The starting design is a nanobody (VHH) against glutathione peroxidase from Variovorax, and it sits with all three CDRs on a patch made largely of loops.

Target sequence: MTEETTRPPLPDHLSTDARSPHHVAAVFEFPIGIRFNGKERLDVEEYCISEGWIKVPAGKAVDRKGYPLLLKLKGTVEAYYR

Starting binder: QVQLQESGGGLVQPGGSLRLSCAASGFISGLAYMSWVRQAPEKGLEWVSTIRWSGGWIYYKDSVKGRFTVSRDNAKNTLYLQMNSLKPEDAAQYYCARSYGITSIGDPDAFDLRGQGTQVTVSS

Predicted structure:
Amino acid sequence: MTEETTRPPLPDHLSTDARSPHHVAAVFEFPIGIRFNGKERLDVEEYCISEGWIKVPAGKAVDRKGYPLLLKLKGTVEAYYR
Amino acid sequence: QVQLQESGGGLVQPGGSLRLSCAASGFISGLAYMSWVRQAPEKGLEWVSTIRWSGGWIYYKDSVKGRFTVSRDNAKNTLYLQMNSLKPEDAAQYYCARSYGITSIGDPDAFDLRGQGTQVTVSS
């Protein structure tokens, strides 16, 4: 890998949550696109390609600790560097 | 390394307005959250507002709702905070900051990147 293009492969399972075991900080240094059922989504917090789902915010709903809730949507997921 | 630079602070009277800007010197992921946090003298950091860099989802601390407006211009790589109806309690050093994960919203300590701040003073 060259120093200027050291982009790890996008993982099968990726979470934006820094506390998640699926958080891979290095990929966020590059523009990432995510398509769900063929259409680009801008609100994805987590995806899994092999299991076919994304997680997106559930509007303004929060859990008992005040964290925003996520919805899991099942479908075809594609992730790519833009 | 990306750097964040705040500007637009100053001295205003109660009820006045200011517009803060935060310029990023490099790439900000669309999956990131960008926030305004503030710190008054001898106080801890207090979360003010957050916007998702892509998609534009917006969150506010209750005490600023209706008075403050967060926005971004992705082409100019700049985050904004329009502050109206300013109160003495709003006086603070204001920082812009980057975080990841929806659980970072509202958490003034969840940033991986923060600017140097700009001072907002409200005379009373």

Numbering runs sequentially along each chain, without an antibody scheme. In CDR1, F27 rests on target E29, F30 and P31, while L31 fits against target T16, F28 and I32. The target's E45 receives a hydrogen bond from binder Y33 and a salt bridge from R52 in CDR2. In CDR3, Y100 meets target H23 and F28, G101 pairs backbones with target T16, and I102 lies across target E45, P57, P68 and L70. All structures and binding effects here are computed predictions, not experimental measurements.

Each trial makes swaps in the binder and is compared with the template, meaning the best design so far.

## Trial 1: Positions 100 and 102

With Y100W/I102Y, predicted binding is much stronger, and this variant becomes the template. W100 keeps the contacts with target H23 and F28 and adds A18, which it both touches and hydrogen bonds through the backbone. Y102 stays on target P68 and L70, trading E45 and P57 for Y67. Binder T103 loses its hydrogen bond to target R19. The added aromatic surface plausibly outweighs the lost bonds, though neither swap can be credited alone.

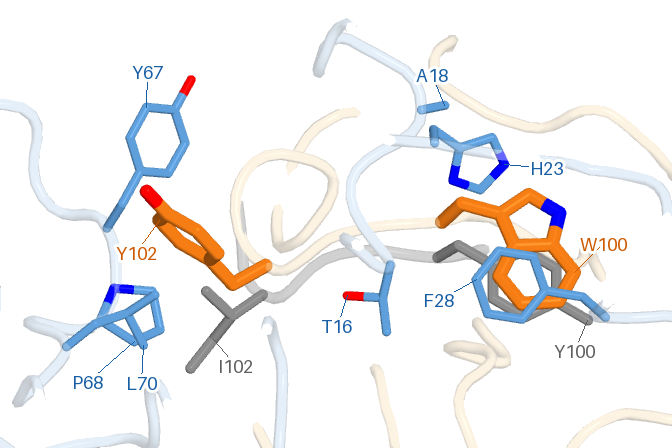
Y100W/I102Y, with old side chains in gray, new ones in orange, and target residues including A18, H23, F28 and Y67 in blue. In every panel, a dashed line is a polar contact in that particular model; the text counts only contacts that most of the models share.

## Trial 2: Positions 59, 102 and 105

Y59W/Y102D/I105V ranks far lower than the template. All three original residues touch target P68, and the variant has no reliable pose. Aspartate at 102 would put a charge against target Y67, P68 and L70, a likely mismatch with that largely nonpolar surface.

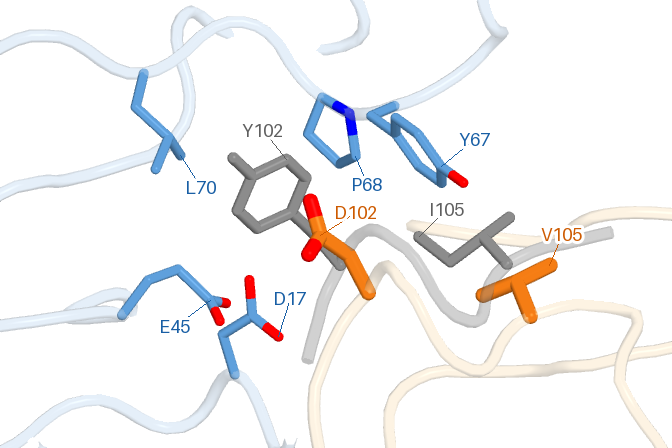
Y102D and I105V beside target Y67, P68 and L70.

## Trial 3: Positions 31 and 101

L31V/G101Y is predicted to be strongly deleterious. Without a dependable model of the complex, the explanation rests on the old contacts. Valine may be too short to fill the space by target T16, F28 and I32. Tyrosine may crowd the spot where glycine lets the CDR3 backbone approach target T16.

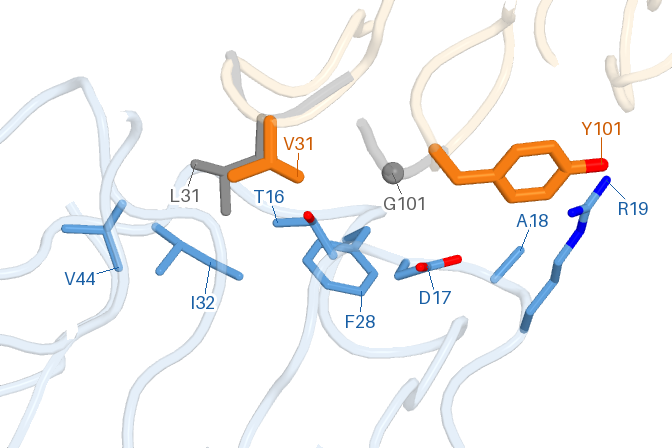
L31V/G101Y laid onto the template's pose, with target T16, D17, F28 and I32.

## Trial 4: Positions 29, 59 and 105

After S29D/Y59L/I105L, predicted binding is much weaker. Binder S29 only grazes target F28, whereas Y59 and I105 both lean on target P68. Reshaping both contacts with the proline may be costly, but the variant's placement is too uncertain to tell.

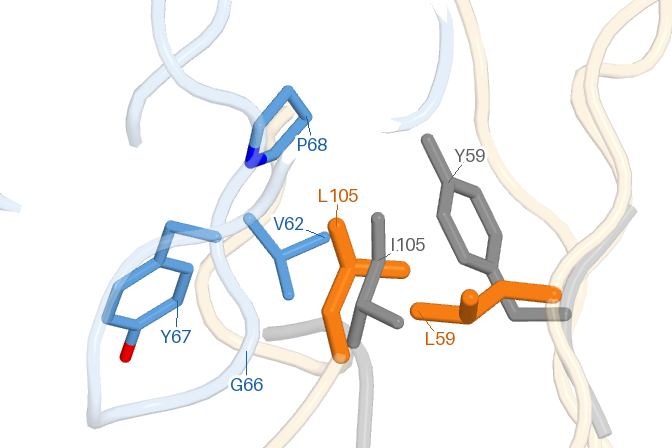
Y59L and I105L near target V62, G66, Y67 and P68.

## Trial 5: Positions 52 and 102

R52W/Y102H is predicted to be roughly neutral, so the template stays. Replacing R52 removes the salt bridge to target E45 and the hydrogen bonds to the backbone of target L42 and V44. W52 instead lies along target D43, V44, E45 and P57. H102 gives up target Y67 but hydrogen bonds to E45, while binder G101 loses its bond to target T16. The new packing and a new polar partner for E45 seem to offset the losses.

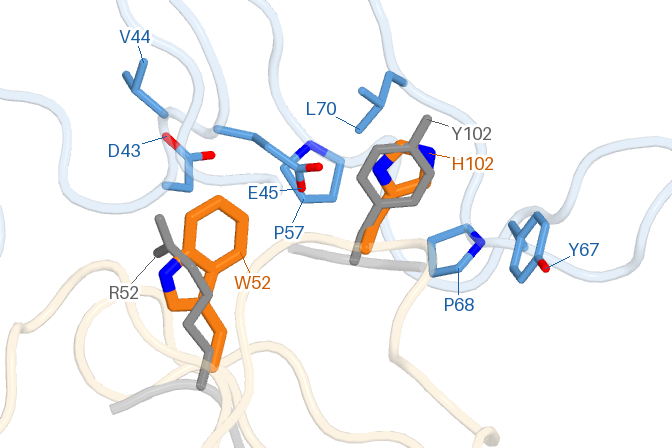
R52W/Y102H with target D43, V44, E45, P57 and P68.

## Trial 6: Positions 31, 52 and 59

The L31I/R52T/Y59N variant ranks far lower, and no convincing pose emerges. Threonine cannot supply R52's salt bridge to target E45, and it offers much less surface than the tryptophan of trial 5. The other swaps could also disturb packing on target F28 and P68, so the cause may be shared.

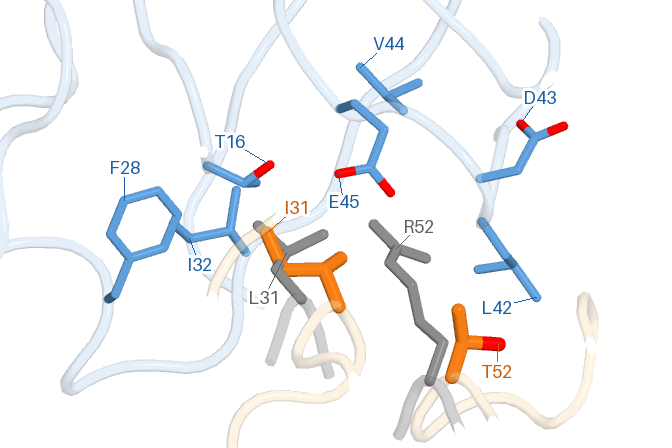
L31I and R52T with target F28, I32, L42 and E45.

## Trial 7: Positions 33 and 101

Y33P/G101R makes predicted binding much weaker. Proline cannot provide Y33's hydrogen bond to target E45, and it constrains the CDR1 backbone. Arginine at 101 would need room beside target T16 and would bring a positive charge near target R19. Either could explain why the model finds no settled complex.

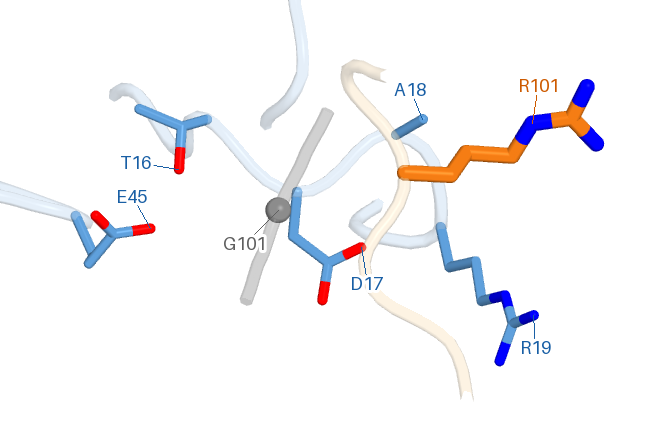
G101R overlaid on the template's pose, beside target T16, D17, R19 and E45.

## Trial 8: Positions 31 and 33

The pair L31I/Y33F is predicted to be highly deleterious, leaving no trustworthy pose although both swaps are conservative. Phenylalanine lacks the hydroxyl that Y33 offers target E45. Isoleucine branches closer to the backbone than leucine, which may spoil the fit against target F28 and I32. Fine detail appears to matter in this part of CDR1.

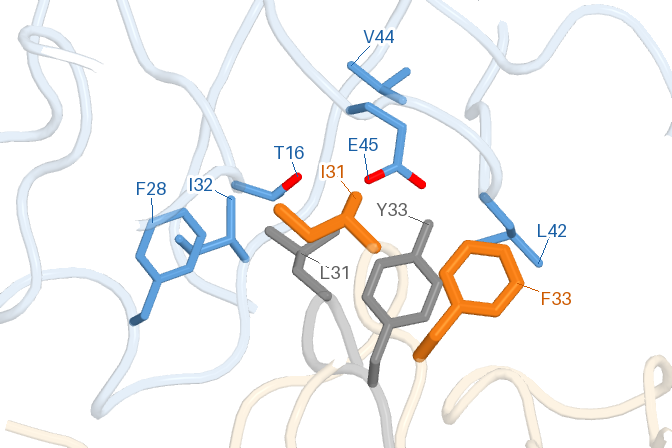
L31I/Y33F facing target T16, F28, I32 and E45.

## Trial 9: Positions 28, 57 and 102

With I28T/W57L/Y102I, the design ranks far lower and cannot be placed with confidence. Binder I28 has no steady contact, W57 touches target P57, and Y102 covers target Y67, P68 and L70. Isoleucine at 102 already fits in the starting design, so the contacts do not readily explain a drop this large.

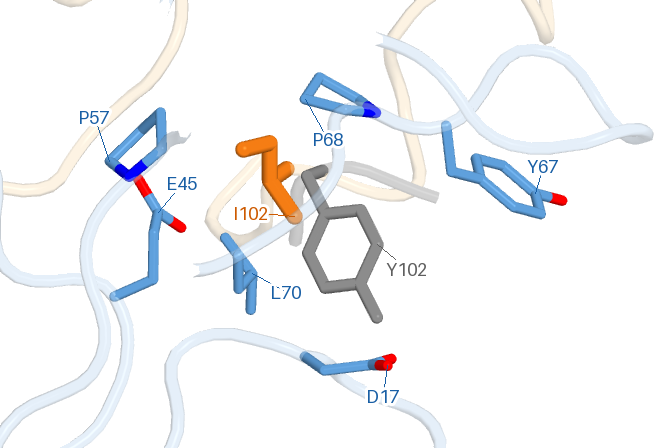
Y102I among target E45, P57, Y67, P68 and L70.

## Trial 10: Positions 33 and 103

For Y33H/T103I, predicted binding is far weaker. In the template, T103 hydrogen bonds to target D17 and rests against target Y67. Isoleucine has no hydroxyl for that bond, and the shorter histidine at 33 may not reach target E45. Both ideas are inferences, since the variant's pose is unresolved.

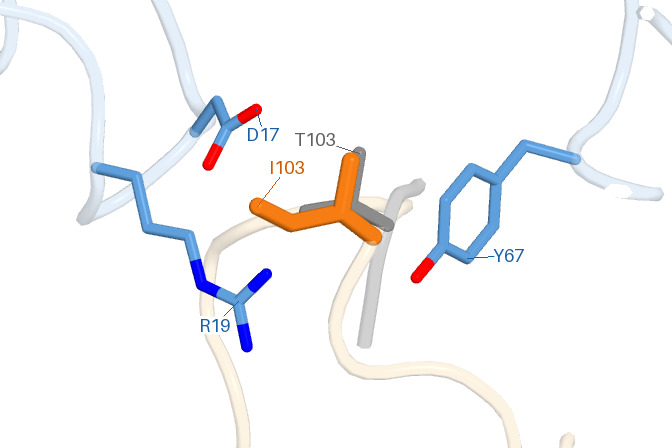
T103I set onto the template's pose, with target D17, R19 and Y67.

## Trial 11: Positions 33, 52 and 103

Y33R/R52F/T103F ranks far below the template. It replaces both Y33 and R52, the polar partners of target E45, and removes the hydroxyl facing target D17. An arginine at 33 could in principle pair with E45, but no credible pose supports that rescue.

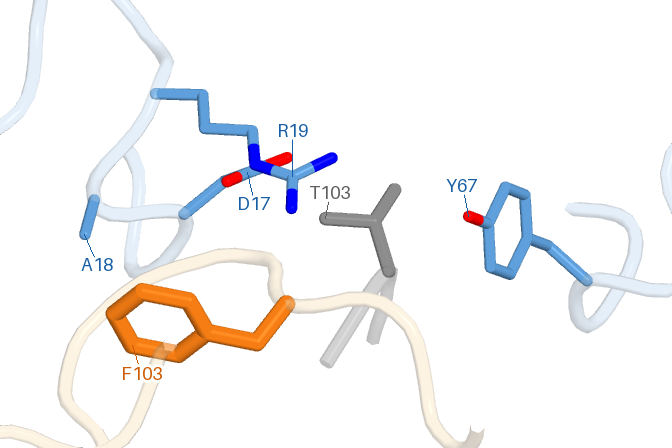
T103F superimposed on the template's pose, near target D17, A18, R19 and Y67.

## Trial 12: Positions 100 and 101

W100Y/G101K is predicted to be severely deleterious, with no clear binding mode. Returning to tyrosine probably gives up W100's contacts with target A18. Lysine, like the tyrosine and arginine tried earlier at 101, adds bulk where the binder backbone runs close to target T16.

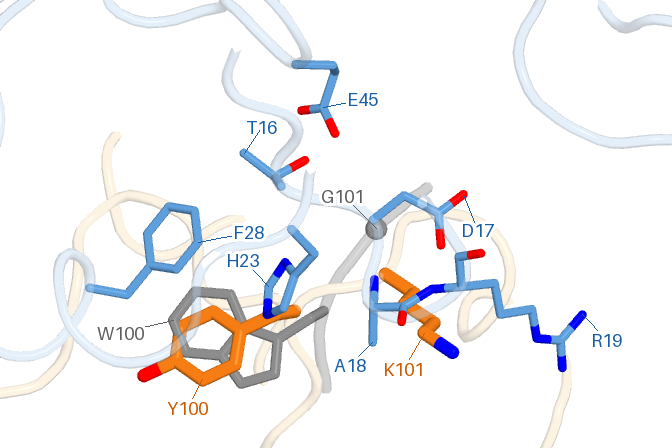
W100Y/G101K laid onto the template's pose, with target T16, A18, H23 and F28.

## Trial 13: Positions 33, 57 and 107

The swaps Y33N/W57R/D107Q leave predicted binding much weaker. The original residues supply a hydrogen bond to target E45, contact with target P57 and a salt bridge to target R19, respectively. Asparagine is probably too short for the first job, and neutral glutamine cannot do the last. The modelled complex is too uncertain to separate these effects.

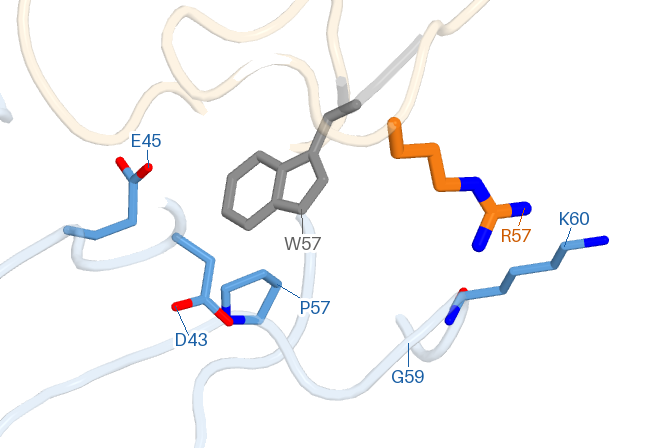
W57R overlaid on the template's pose, near target D43, P57, G59 and K60.

## Trial 14: Positions 30, 31 and 102

G30E/L31Y/Y102V ranks higher, and all three swaps enter the template. Where G30 has no steady contact, E30 forms a salt bridge with target R82. Y31 keeps leucine's contacts with target T16, F28 and I32, extends to I34, and hydrogen bonds to the I32 backbone. This site seems to suit a long side chain with a polar tip, consistent with the poor showing of the valine and isoleucine variants.

The smaller V102 touches target E45 and P68, giving up Y67 and L70. Binder T103 gains backbone hydrogen bonds to target D17 and R19, while G101 loses its bond to target T16. The CDR1 contacts are a plausible source of the gain, but no variant isolates them.

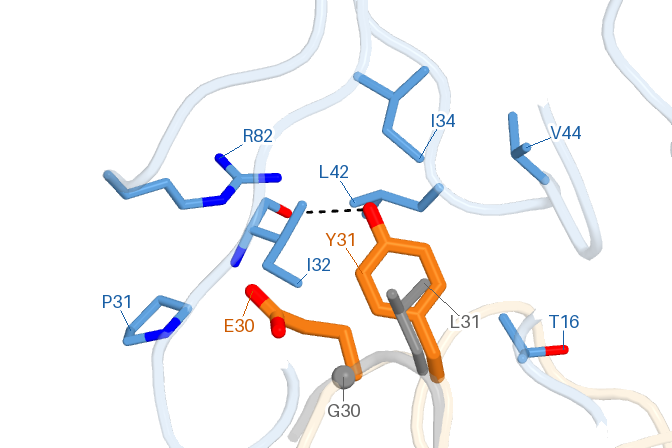
G30E and L31Y with target T16, I32, I34 and R82.

## Trial 15: Positions 27, 29 and 101

With F27L/S29T/G101R, predicted binding is much weaker than the new template's, and the pose is unreliable. Leucine offers less surface than F27 for target E29, F30 and P31. Binder G101 now only brushes target T16, D17 and E45, so its value may lie in its small size or backbone flexibility.

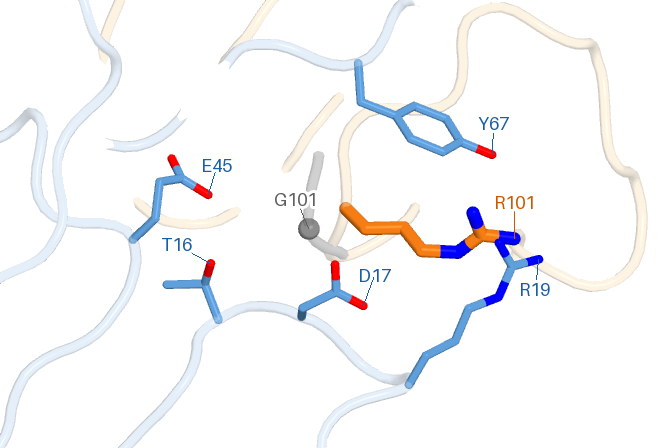
G101R placed on the template's pose, among target T16, D17, R19 and E45.

## Trial 16: Positions 29 and 30

S29I/E30W is predicted to be strongly deleterious. Tryptophan cannot keep E30's salt bridge to target R82, and isoleucine adds bulk where S29 just skims target F28. Earlier templates manage without that salt bridge, so crowding or a changed CDR1 shape may help explain the lack of a well-defined pose.

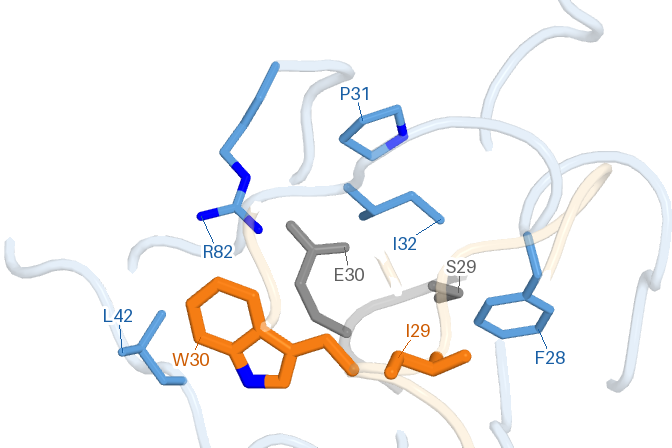
S29I/E30W beside target F28, P31, I32 and R82.

## Trial 17: Positions 33 and 104

The Y33K/S104R variant ranks far lower, and the binder shifts on the target. Despite its positive charge, K33 does not take over tyrosine's bond to target E45 and only grazes target T16. Position 104 exchanges a faint contact with target R19 for one with target I32. Binder W57 loses target G59, and T103 loses its hydrogen bonds to target D17. A complementary charge apparently does little without the geometry to use it.

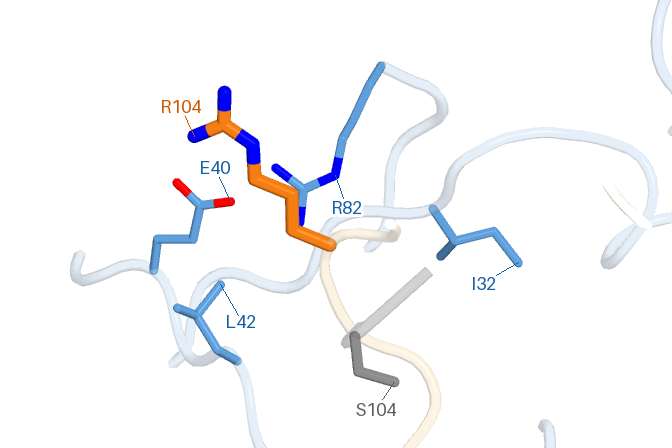
S104R with the old binder laid onto the new pose, near target I32, E40, L42 and R82.

## Trial 18: Positions 57 and 103

W57L/T103H is predicted to be beneficial, and both swaps are carried forward. L57 keeps target P57 but lets go of G59. H103 lacks threonine's backbone hydrogen bonds, but its side chain bonds to both target D17 and R19 and lies against R19 and Y67. Binder G101 regains its bond to target T16, while D107 loses its salt bridge to target R19.

Histidine can both donate and accept hydrogen bonds, which may suit this mixed-charge site better than the isoleucine and phenylalanine tried earlier. W57L also appears in the low-ranking trial 9, a reminder that a combined result is no verdict on each swap.

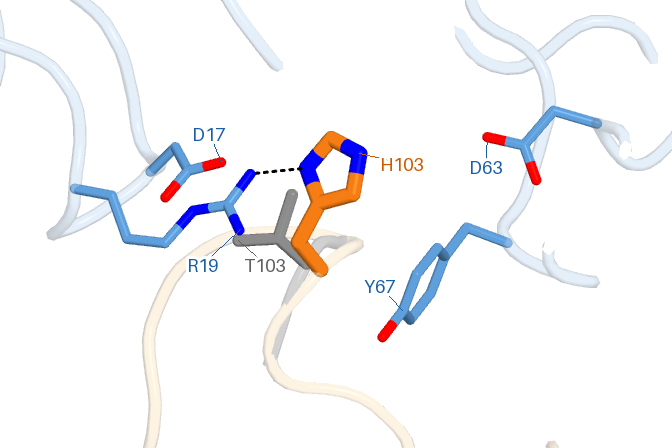
T103H with target D17, R19, D63 and Y67.

## What this target wants

The best design overall comes from trial 18. It carries G30E/L31Y/W57L/Y100W/I102V/T103H, ranks far higher than the start and has a confidently predicted interface.

Final binder: QVQLQESGGGLVQPGGSLRLSCAASGFISEYAYMSWVRQAPEKGLEWVSTIRWSGGLIYYKDSVKGRFTVSRDNAKNTLYLQMNSLKPEDAAQYYCARSWGVHSIGDPDAFDLRGQGTQVTVSS

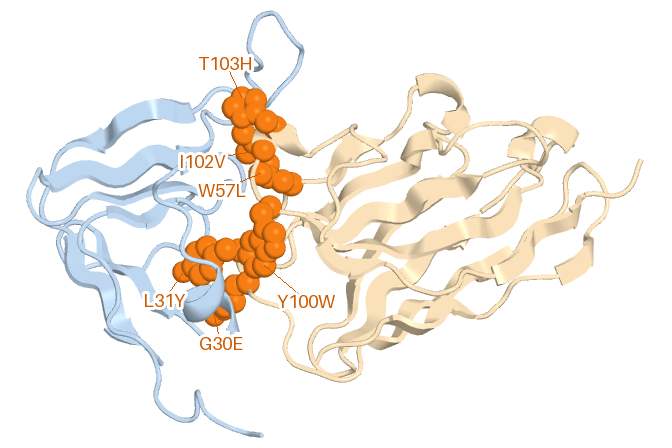
The whole final complex, with the target in pale blue, the binder in pale orange and side chains that differ from the start as orange spheres.

The predictions favor aromatic side chains around target F28 and its neighbors: binder F27, W100 and Y31, whose hydroxyl can also reach the target backbone. They favor well-placed polar partners for the target's charges, with binder Y33 and R52 at target E45, binder E30 at target R82, and binder H103 at target D17 and R19. Binder L57, Y59, V102 and I105 provide largely nonpolar cover for target P57, P68 and L70. Position 102 has some latitude, and tryptophan is tolerated at 52 alongside H102.

Because the swaps come in groups, what to avoid is less certain for any one position. Still, every variant that replaces binder Y33, G101, Y59 or S29 ranks far lower, as do those with valine or isoleucine at 31, aspartate at 102, or a purely hydrophobic residue at 103. Above all, the predictions favor keeping a tyrosine at 33 to meet target E45 and a glycine at 101, where CDR3 passes close to target T16.